Nanobody replacements at the interface with RelE

The target was RelE, the toxin of a bacterial addiction module. Its site combined a face of beta strands with neighboring loops and helices, mixing hydrophobic side chains with arginines.

Target sequence: MNHKADPPRRYRIHPSNRYERDIGKLKKSGANLQKLEWVIDALVAGKVLPDRYKDHELRGILKGIRECHIAPDWLLMYRKDNQKLILLLVRTGSHRDVLGIE

Starting nanobody: QLQLQESGPGLVKPSETLSLTCTVSGGSVSDDDYIWGWIRQPPGKGLEWIGHILFDESTAYNPSLENRVTISVDTSKNQFSLKLSSVTAADTAVYYCARVEFTWGTPERIDVRGQGTLVTVSS

Co-folded model of the target and the binder:
């Protein structure tokens, strides 16, 4: 893939402790992590996610953090640091599990 | 019990740099469950977010301020700091440091906030 603005780069994954707990919960529920792994691989490679993932930046004090849909009820919250080439994994899981109310 | 306390000069001259420090006690600035942020309230106005810093020292700033703002962390002192350059009277406000939880849905949920410190920009 050719990008005029940036050279091809690979990001180093940095999972937060909260993300690791979220992953543990998904594994106990029997979730198929392949969908999540595909999205992370695409982000690591600096690829733009297809529109179906509804990838977007959060607003307000959370600006700079991004959210996308792994599946209709499965979200990934992340941040890319383009200077340090770090992909920070913040949270993942079902909308219901993360919000605790809906 | 987590406490946040702002410190710094209460009076800053126009064109100079406003500099504040937030000291965290009862918790750690390195805790990756939280975002550490600065907000302010100009006289007679609502709260305005300034920016945040994460445990990995990555930052994001309000676009209206981003050219003048630097947020940094000193893990050895358990502190994080705000610098706002080239201030004018419009930057007069009560400044608060805050801990923000990672939550979905309600994007401005501030978990803990300091008591605030008034900074006046005046000749």
């Amino acid at each position: 893939m050719n990008h005029k603005a940036d050279p091809p780069r690979r990001y180093r994954i940095h999972p937060s402790n909260r993300y690791e707990r979220d992953i543990g919960k998904l594994k106990k529920s029997g979730a198929n992590l392949q969908k999540l792994e595909w999205v992370i691989d695409a982000l690591v490679a600096g690829k733009v996610l297809p529109d179906r993932y509804k990838d977007h930046e959060l607003r307000g004090i959370l600006k700079g953090i991004r959210e996308c849909h792994i599946a209709p009820d499965w979200l990934l919250m992340y941040r890319k640091d383009n200077q340090k080439l770090i992909l920070l994994l913040v949270r993942t899981g079902s909308h219901r599990d993360v919000l605790g109310i809906e | 019990q987590l406490q946040l306390q702002e410190s710094g000069p209460g009076l800053v001259k126009p064109s100079e740099t406003l500099s504040l420090t937030c000291t965290v006690s009862g918790g750690s600035v390195s805790d990756d469950d939280y975002i550490w942020g600065w907000i302010r309230q100009p006289p007679g106005k609502g709260l305005e977010w300034i920016g945040h810093i994460l445990f990995d020292e990555s930052t994001a700033y309000n676009p209206s301020l981003e050219n003048r703002v630097t947020i940094s962390v000193d893990t050895s002192k358990n502190q994080f700091s705000l610098k706002l350059s080239s201030v004018t009277a419009a930057d007069t406000a009560v400044y608060y440091c805050a801990r923000v939880e990672f939550t979905w849905g309600t994007p401005e949920r501030i978990d803990v906030r300091g008591q605030g410190t008034l900074v006046t920009v005046s000749s």

All structures and outcomes here were computed, and none was measured in an assay. Each mutant was made from, and compared with, the parent sequence, meaning the best design up to that point. Numbering ran sequentially along each chain.

1. H52V replaced a CDR2 histidine that lay against target Ile61, Leu62 and Arg79, hydrogen bonding to Arg79 and the Ile61 backbone. Under H52V, predicted affinity went down, and the parent stood. The mutant could not be placed reliably on RelE, perhaps because valine's side chain cannot form those bonds.

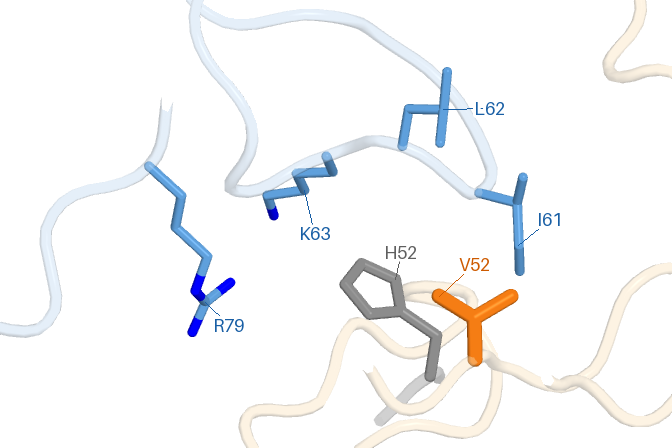
H52V is shown with the old side chain gray, the new one orange, and target Ile61, Leu62, Lys63 and Arg79 blue. These views use one predicted model apiece and draw its polar contacts as dashes; the description keeps to bonds found in a majority of the models.

2. T103I changed a CDR3 threonine that only grazed target Met77. The affinity prediction came back flat, so threonine stayed. Isoleucine merely brushed target Leu99, probably burying too little surface to matter.

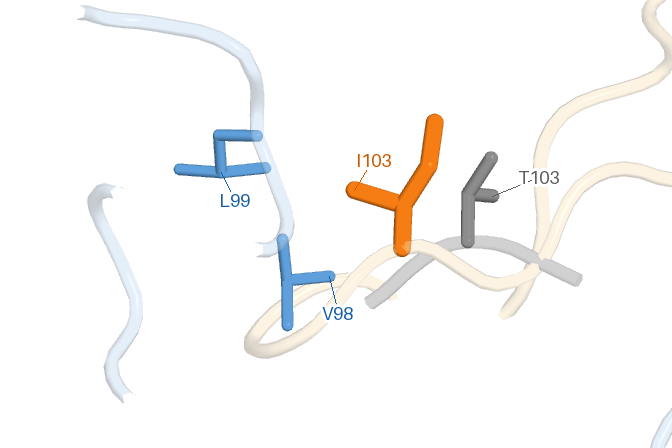
T103I is shown near target Val98 and Leu99.

3. F55G removed a CDR2 ring resting on target His14, Ser16 and Leu88. The modelled complex was likely about as tight as the parent's, and phenylalanine remained. Glycine made no lasting contact, suggesting that the ring's packing was dispensable.

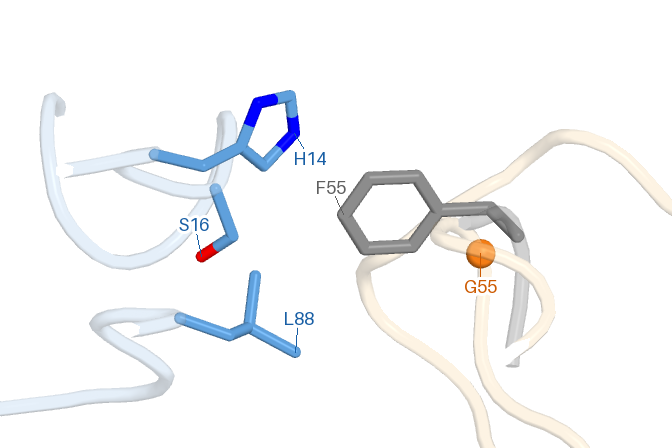
F55G is shown with target His14, Ser16 and Leu88.

4. F55L exchanged the same ring, on the same patch, for leucine. Our calculations indicated that this disfavored complex formation, and it was dropped. No dependable binding arrangement emerged. Since glycine had been tolerated, lost packing did not explain the result.

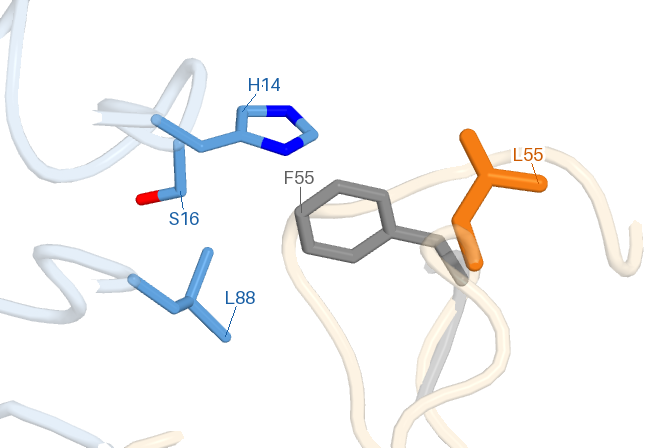
F55L is shown with target His14, Ser16 and Leu88.

5. L54Q replaced a CDR2 leucine lying against target Arg79. Under L54Q, predicted affinity held steady, and leucine stayed. Glutamine kept the packing and hydrogen bonded to Arg79, but binder Ser58 lost its own bond to that arginine, possibly an even trade.

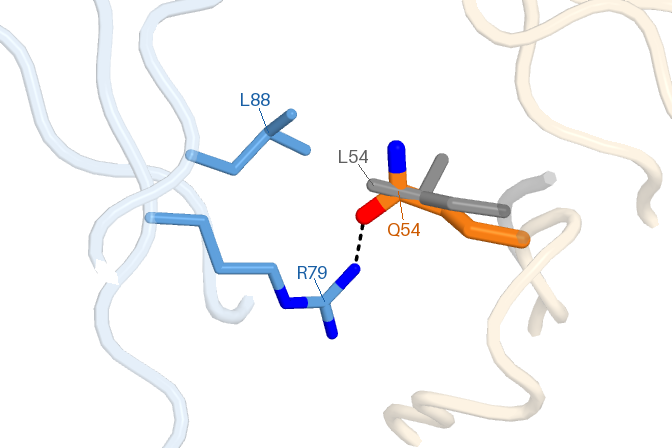
L54Q is shown beside target Arg79 and Leu88.

6. W104L shrank a CDR3 tryptophan that touched target Leu75, Leu76, Met77, Arg91 and Val98. The affinity prediction rose, and this mutant became the parent sequence. Leucine met target Leu75, Met77, Arg91, Thr92 and Gly93, while the backbone of binder Gly105 gained a hydrogen bond to target Glu67. A smaller hydrophobic residue may have let the loop settle better.

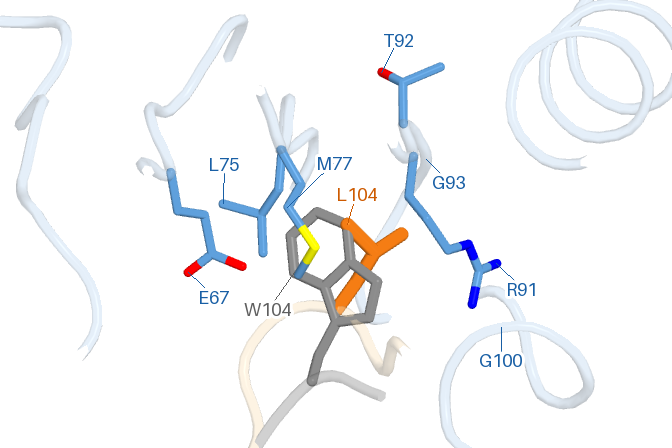
W104L is shown among target Glu67, Leu75, Met77, Arg91, Thr92 and Gly93.

7. F102L replaced a CDR3 phenylalanine that contacted target Ile65, Met77, Val90 and Arg91, with a backbone hydrogen bond to Arg91. The modelled complex was likely tighter, and the replacement was carried forward. Leucine retained the Met77 contact and the bond. Elsewhere, binder Asp32 bonded to the target Arg18 backbone, binder His52 reached target Ile65, and binder Leu54 shifted from target Arg79 to Leu88. The gain may have reflected better overall seating.

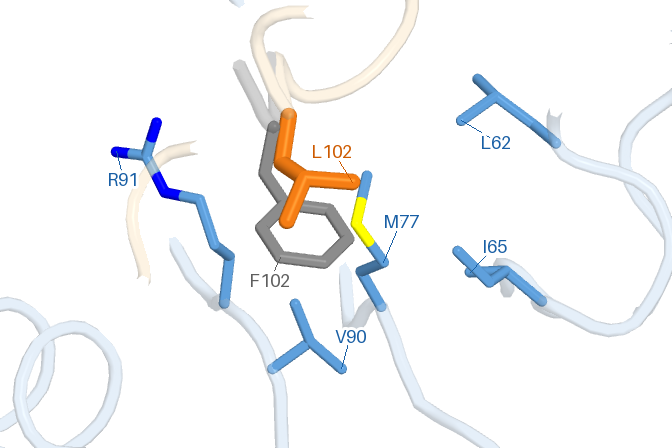
F102L is shown with target Leu62, Ile65, Met77, Val90 and Arg91.

8. H52W enlarged the histidine that touched target Leu62 and Ile65 and bonded to Arg79 and the Ile61 backbone. Our calculations indicated that this disfavored complex formation, so histidine stayed. Tryptophan bonded to the target backbone at Ile61 and Lys63 and lay against Gly64, Ile65 and Arg79. Losing its Leu62 contact and Arg79 bond may have been costly, although the backbone of binder Thr59 now bonded to that arginine.

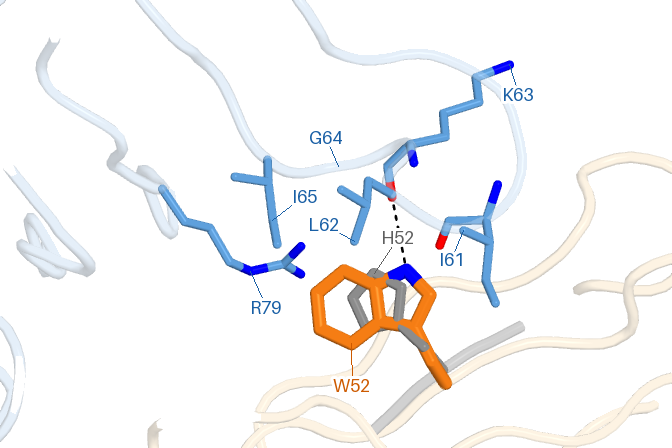
H52W is shown beside target Ile61 through Ile65 and Arg79.

9. L102Y/L104W made two CDR3 leucines aromatic. Both had contacted target Met77 and Arg91, and the second also Leu75, Thr92 and Gly93. Under this pair, predicted affinity fell sharply, and both leucines stayed. Tyrosine touched target Met77 and Val90 without the backbone bond to Arg91, tryptophan spread to target His95, Val98 and Leu99, and binder Gly105 lost its bond to target Glu67. Crowding seemed plausible, though neither replacement could be blamed alone.

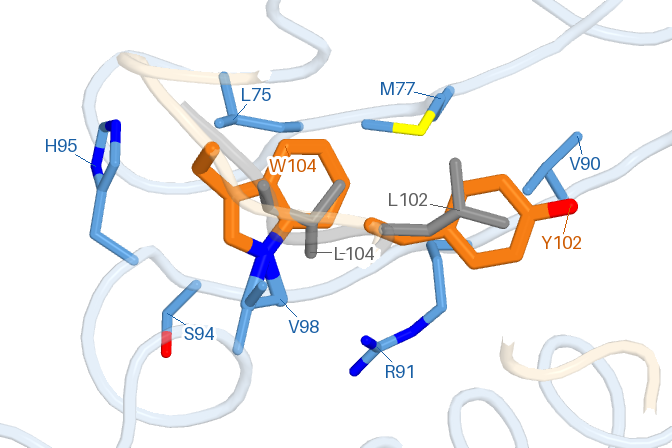
L102Y/L104W is shown with target Leu75, Met77, Val90, Arg91, His95 and Val98.

10. D56G removed a CDR2 aspartate that skimmed target His14 and Leu88. The affinity prediction went up, giving a new parent. Glycine had no persistent contact, but binder Leu54 regained target Arg79 and binder Phe55 picked up target His14 and Val90, while binder Asp32 lost its bond to target Arg18. Glycine's backbone freedom probably helped its neighbors pack.

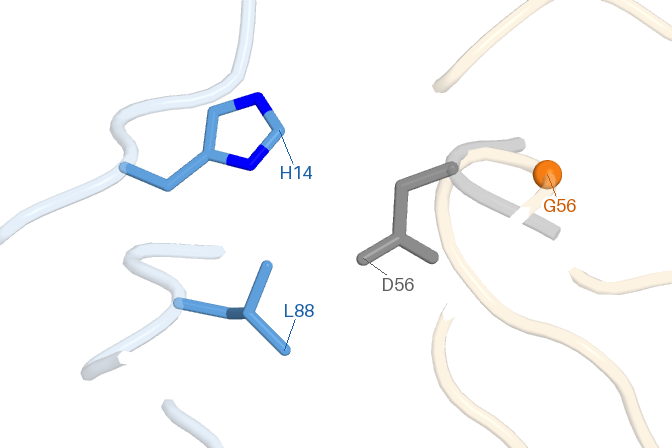
D56G is shown near target His14 and Leu88.

11. L104F replaced the leucine nestled against target Leu75, Met77, Arg91, Thr92 and Gly93. The modelled complex was likely no tighter or looser, and leucine remained. Phenylalanine traded Gly93 for target Glu67. Binder Gly105 lost its hydrogen bond, and binder His52 and Glu108 their packing against target Ile61. The hydrophobic ring may have compensated.

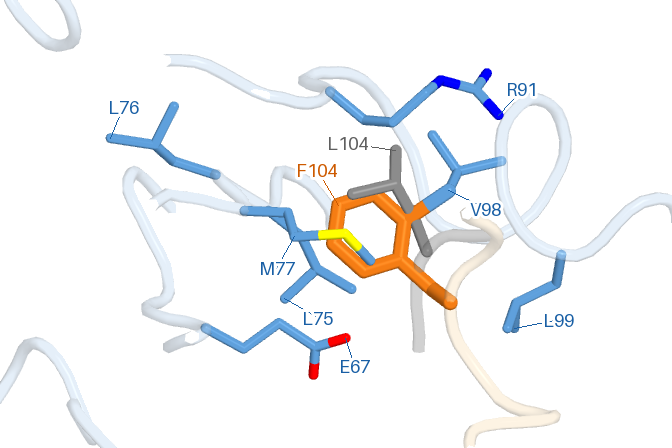
L104F is shown among target Glu67, Leu75, Met77 and Arg91.

12. E108L replaced a CDR3 glutamate that ran along target Gly60, Ile61 and Leu62 and bonded to the Ile61 backbone. Our calculations indicated that this was neutral toward complex formation, and glutamate stayed. Leucine still touched Ile61 and Leu62, suggesting that neither the charge nor the bond was essential.

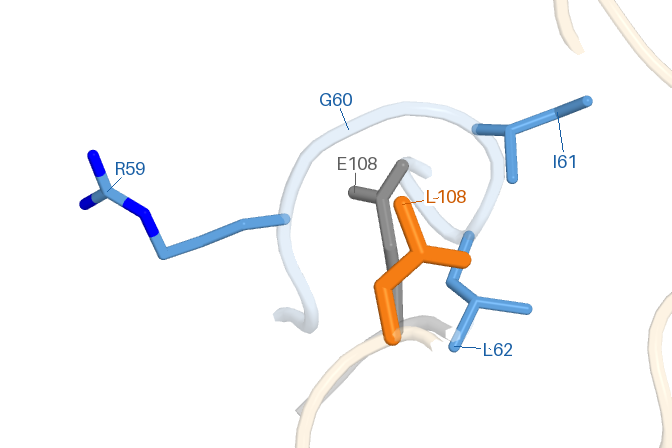
E108L is shown beside target Arg59, Gly60, Ile61 and Leu62.

13. I35M/E101P changed a CDR1 isoleucine touching target Leu62 and a CDR3 glutamate with no regular target partner. Under this pair, predicted affinity went up, and both entered the parent sequence. Methionine reached target Leu62 and Ile65, while proline made no lasting contact. Binder Leu54 and Phe55 let go of target Leu88 and His14, respectively. Longer hydrophobic reach or a stiffer loop could have helped, but the two were not tested separately.

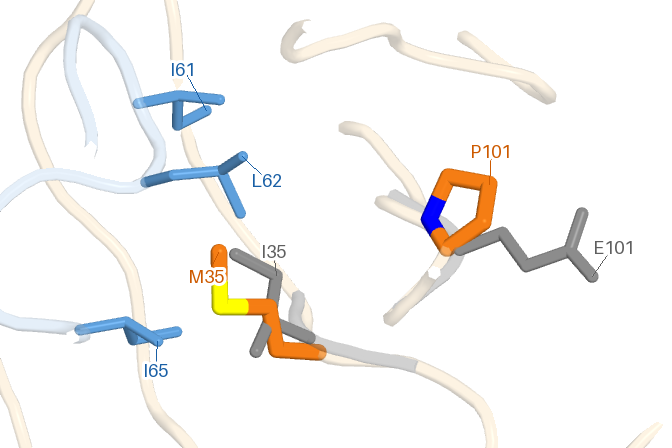
I35M/E101P is shown with target Ile61, Leu62 and Ile65.

14. H52D put an acid in place of the histidine bridging target Ile61, Leu62 and Arg79. The affinity prediction dropped, and the parent stood. Aspartate formed a salt bridge with Arg79 but lost the loop contacts, and binder Ser58 lost its bond to that arginine. Charge pairing, even with another bridge from binder Glu57 to target Arg12, apparently could not replace histidine's fit.

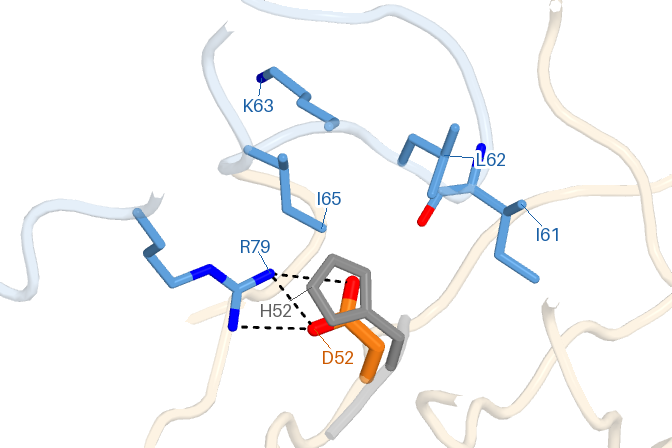
H52D is shown with target Ile61, Leu62, Lys63, Ile65 and Arg79.

15. L102I altered the leucine that touched target Met77 and Val90 and bonded through its backbone to Arg91. The modelled complex was likely far looser, so leucine stayed. Isoleucine kept all these interactions and added packing against Arg91, so the contacts did not explain the loss. Branching nearer the backbone may have strained the loop.

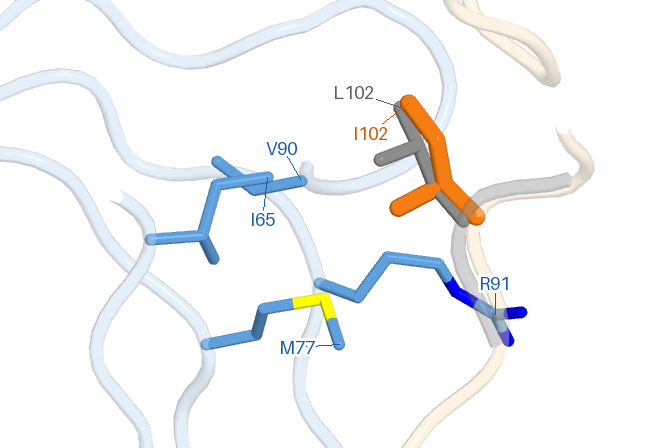
L102I is shown with target Ile65, Met77, Val90 and Arg91.

16. L102F/T103S replaced that same leucine and the adjacent threonine, which lightly brushed target Glu67, Met77, Arg91 and Leu99. Our calculations indicated that the pair strongly disfavored complex formation, and it was discarded. Phenylalanine met target Met77 and Val90 without the Arg91 bond, and serine grazed target Leu62 and Leu99. Binder Trp49 lost target Gly60 and Lys63, and binder His52 lost Leu62. The ring may have disturbed the seating, but serine's share was unknown.

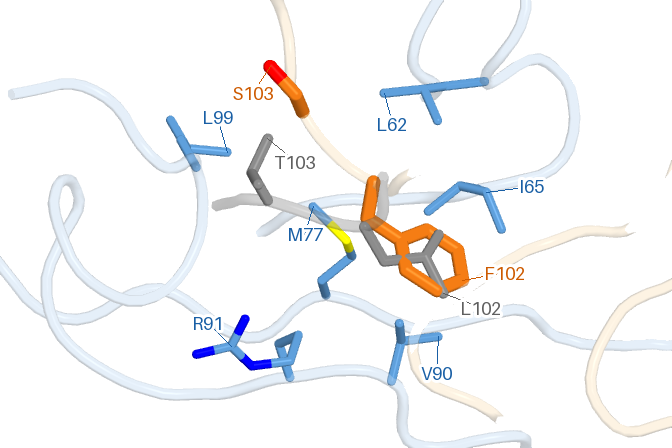
L102F/T103S is shown with target Leu62, Met77, Val90, Arg91 and Leu99.

The best design was mutant 13, carrying I35M/D56G/E101P/F102L/W104L, with predicted binding far better than the start's.

Final sequence: QLQLQESGPGLVKPSETLSLTCTVSGGSVSDDDYMWGWIRQPPGKGLEWIGHILFGESTAYNPSLENRVTISVDTSKNQFSLKLSSVTAADTAVYYCARVPLTLGTPERIDVRGQGTLVTVSS

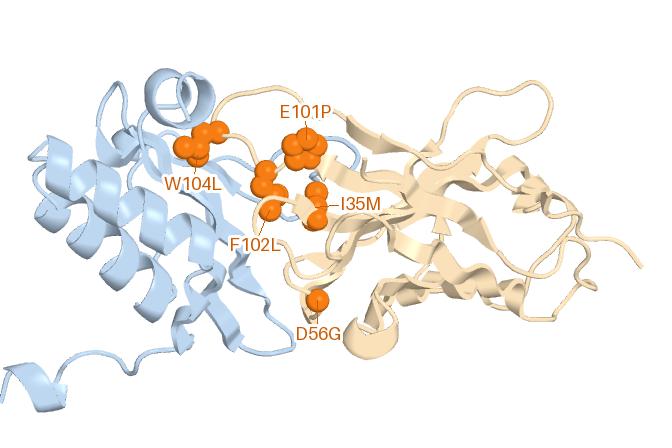
The final complex is shown with the target pale blue, the binder pale orange, and side chains differing from the start as orange spheres.

The predictions favored a binder that held both RelE's Gly60 to Ile65 loop and its strand face. They preferred histidine at binder position 52, linking that loop to target Arg79, leucine at 102 against target Met77 and Val90, and leucine or phenylalanine at 104. Glycine at 56 helped, as did Met35 together with Pro101. Binder Asp33, paired with target Arg18 and Arg21, and binder Trp49, on the loop, were also at the interface but never varied. Positions 54, 103 and 108 tolerated the replacements tried. The predictions argued against valine, tryptophan or aspartate at 52, leucine at 55, isoleucine or phenylalanine at 102, and tryptophan at 104, alone or with Tyr102. Side-chain shape appeared to matter more than added bulk.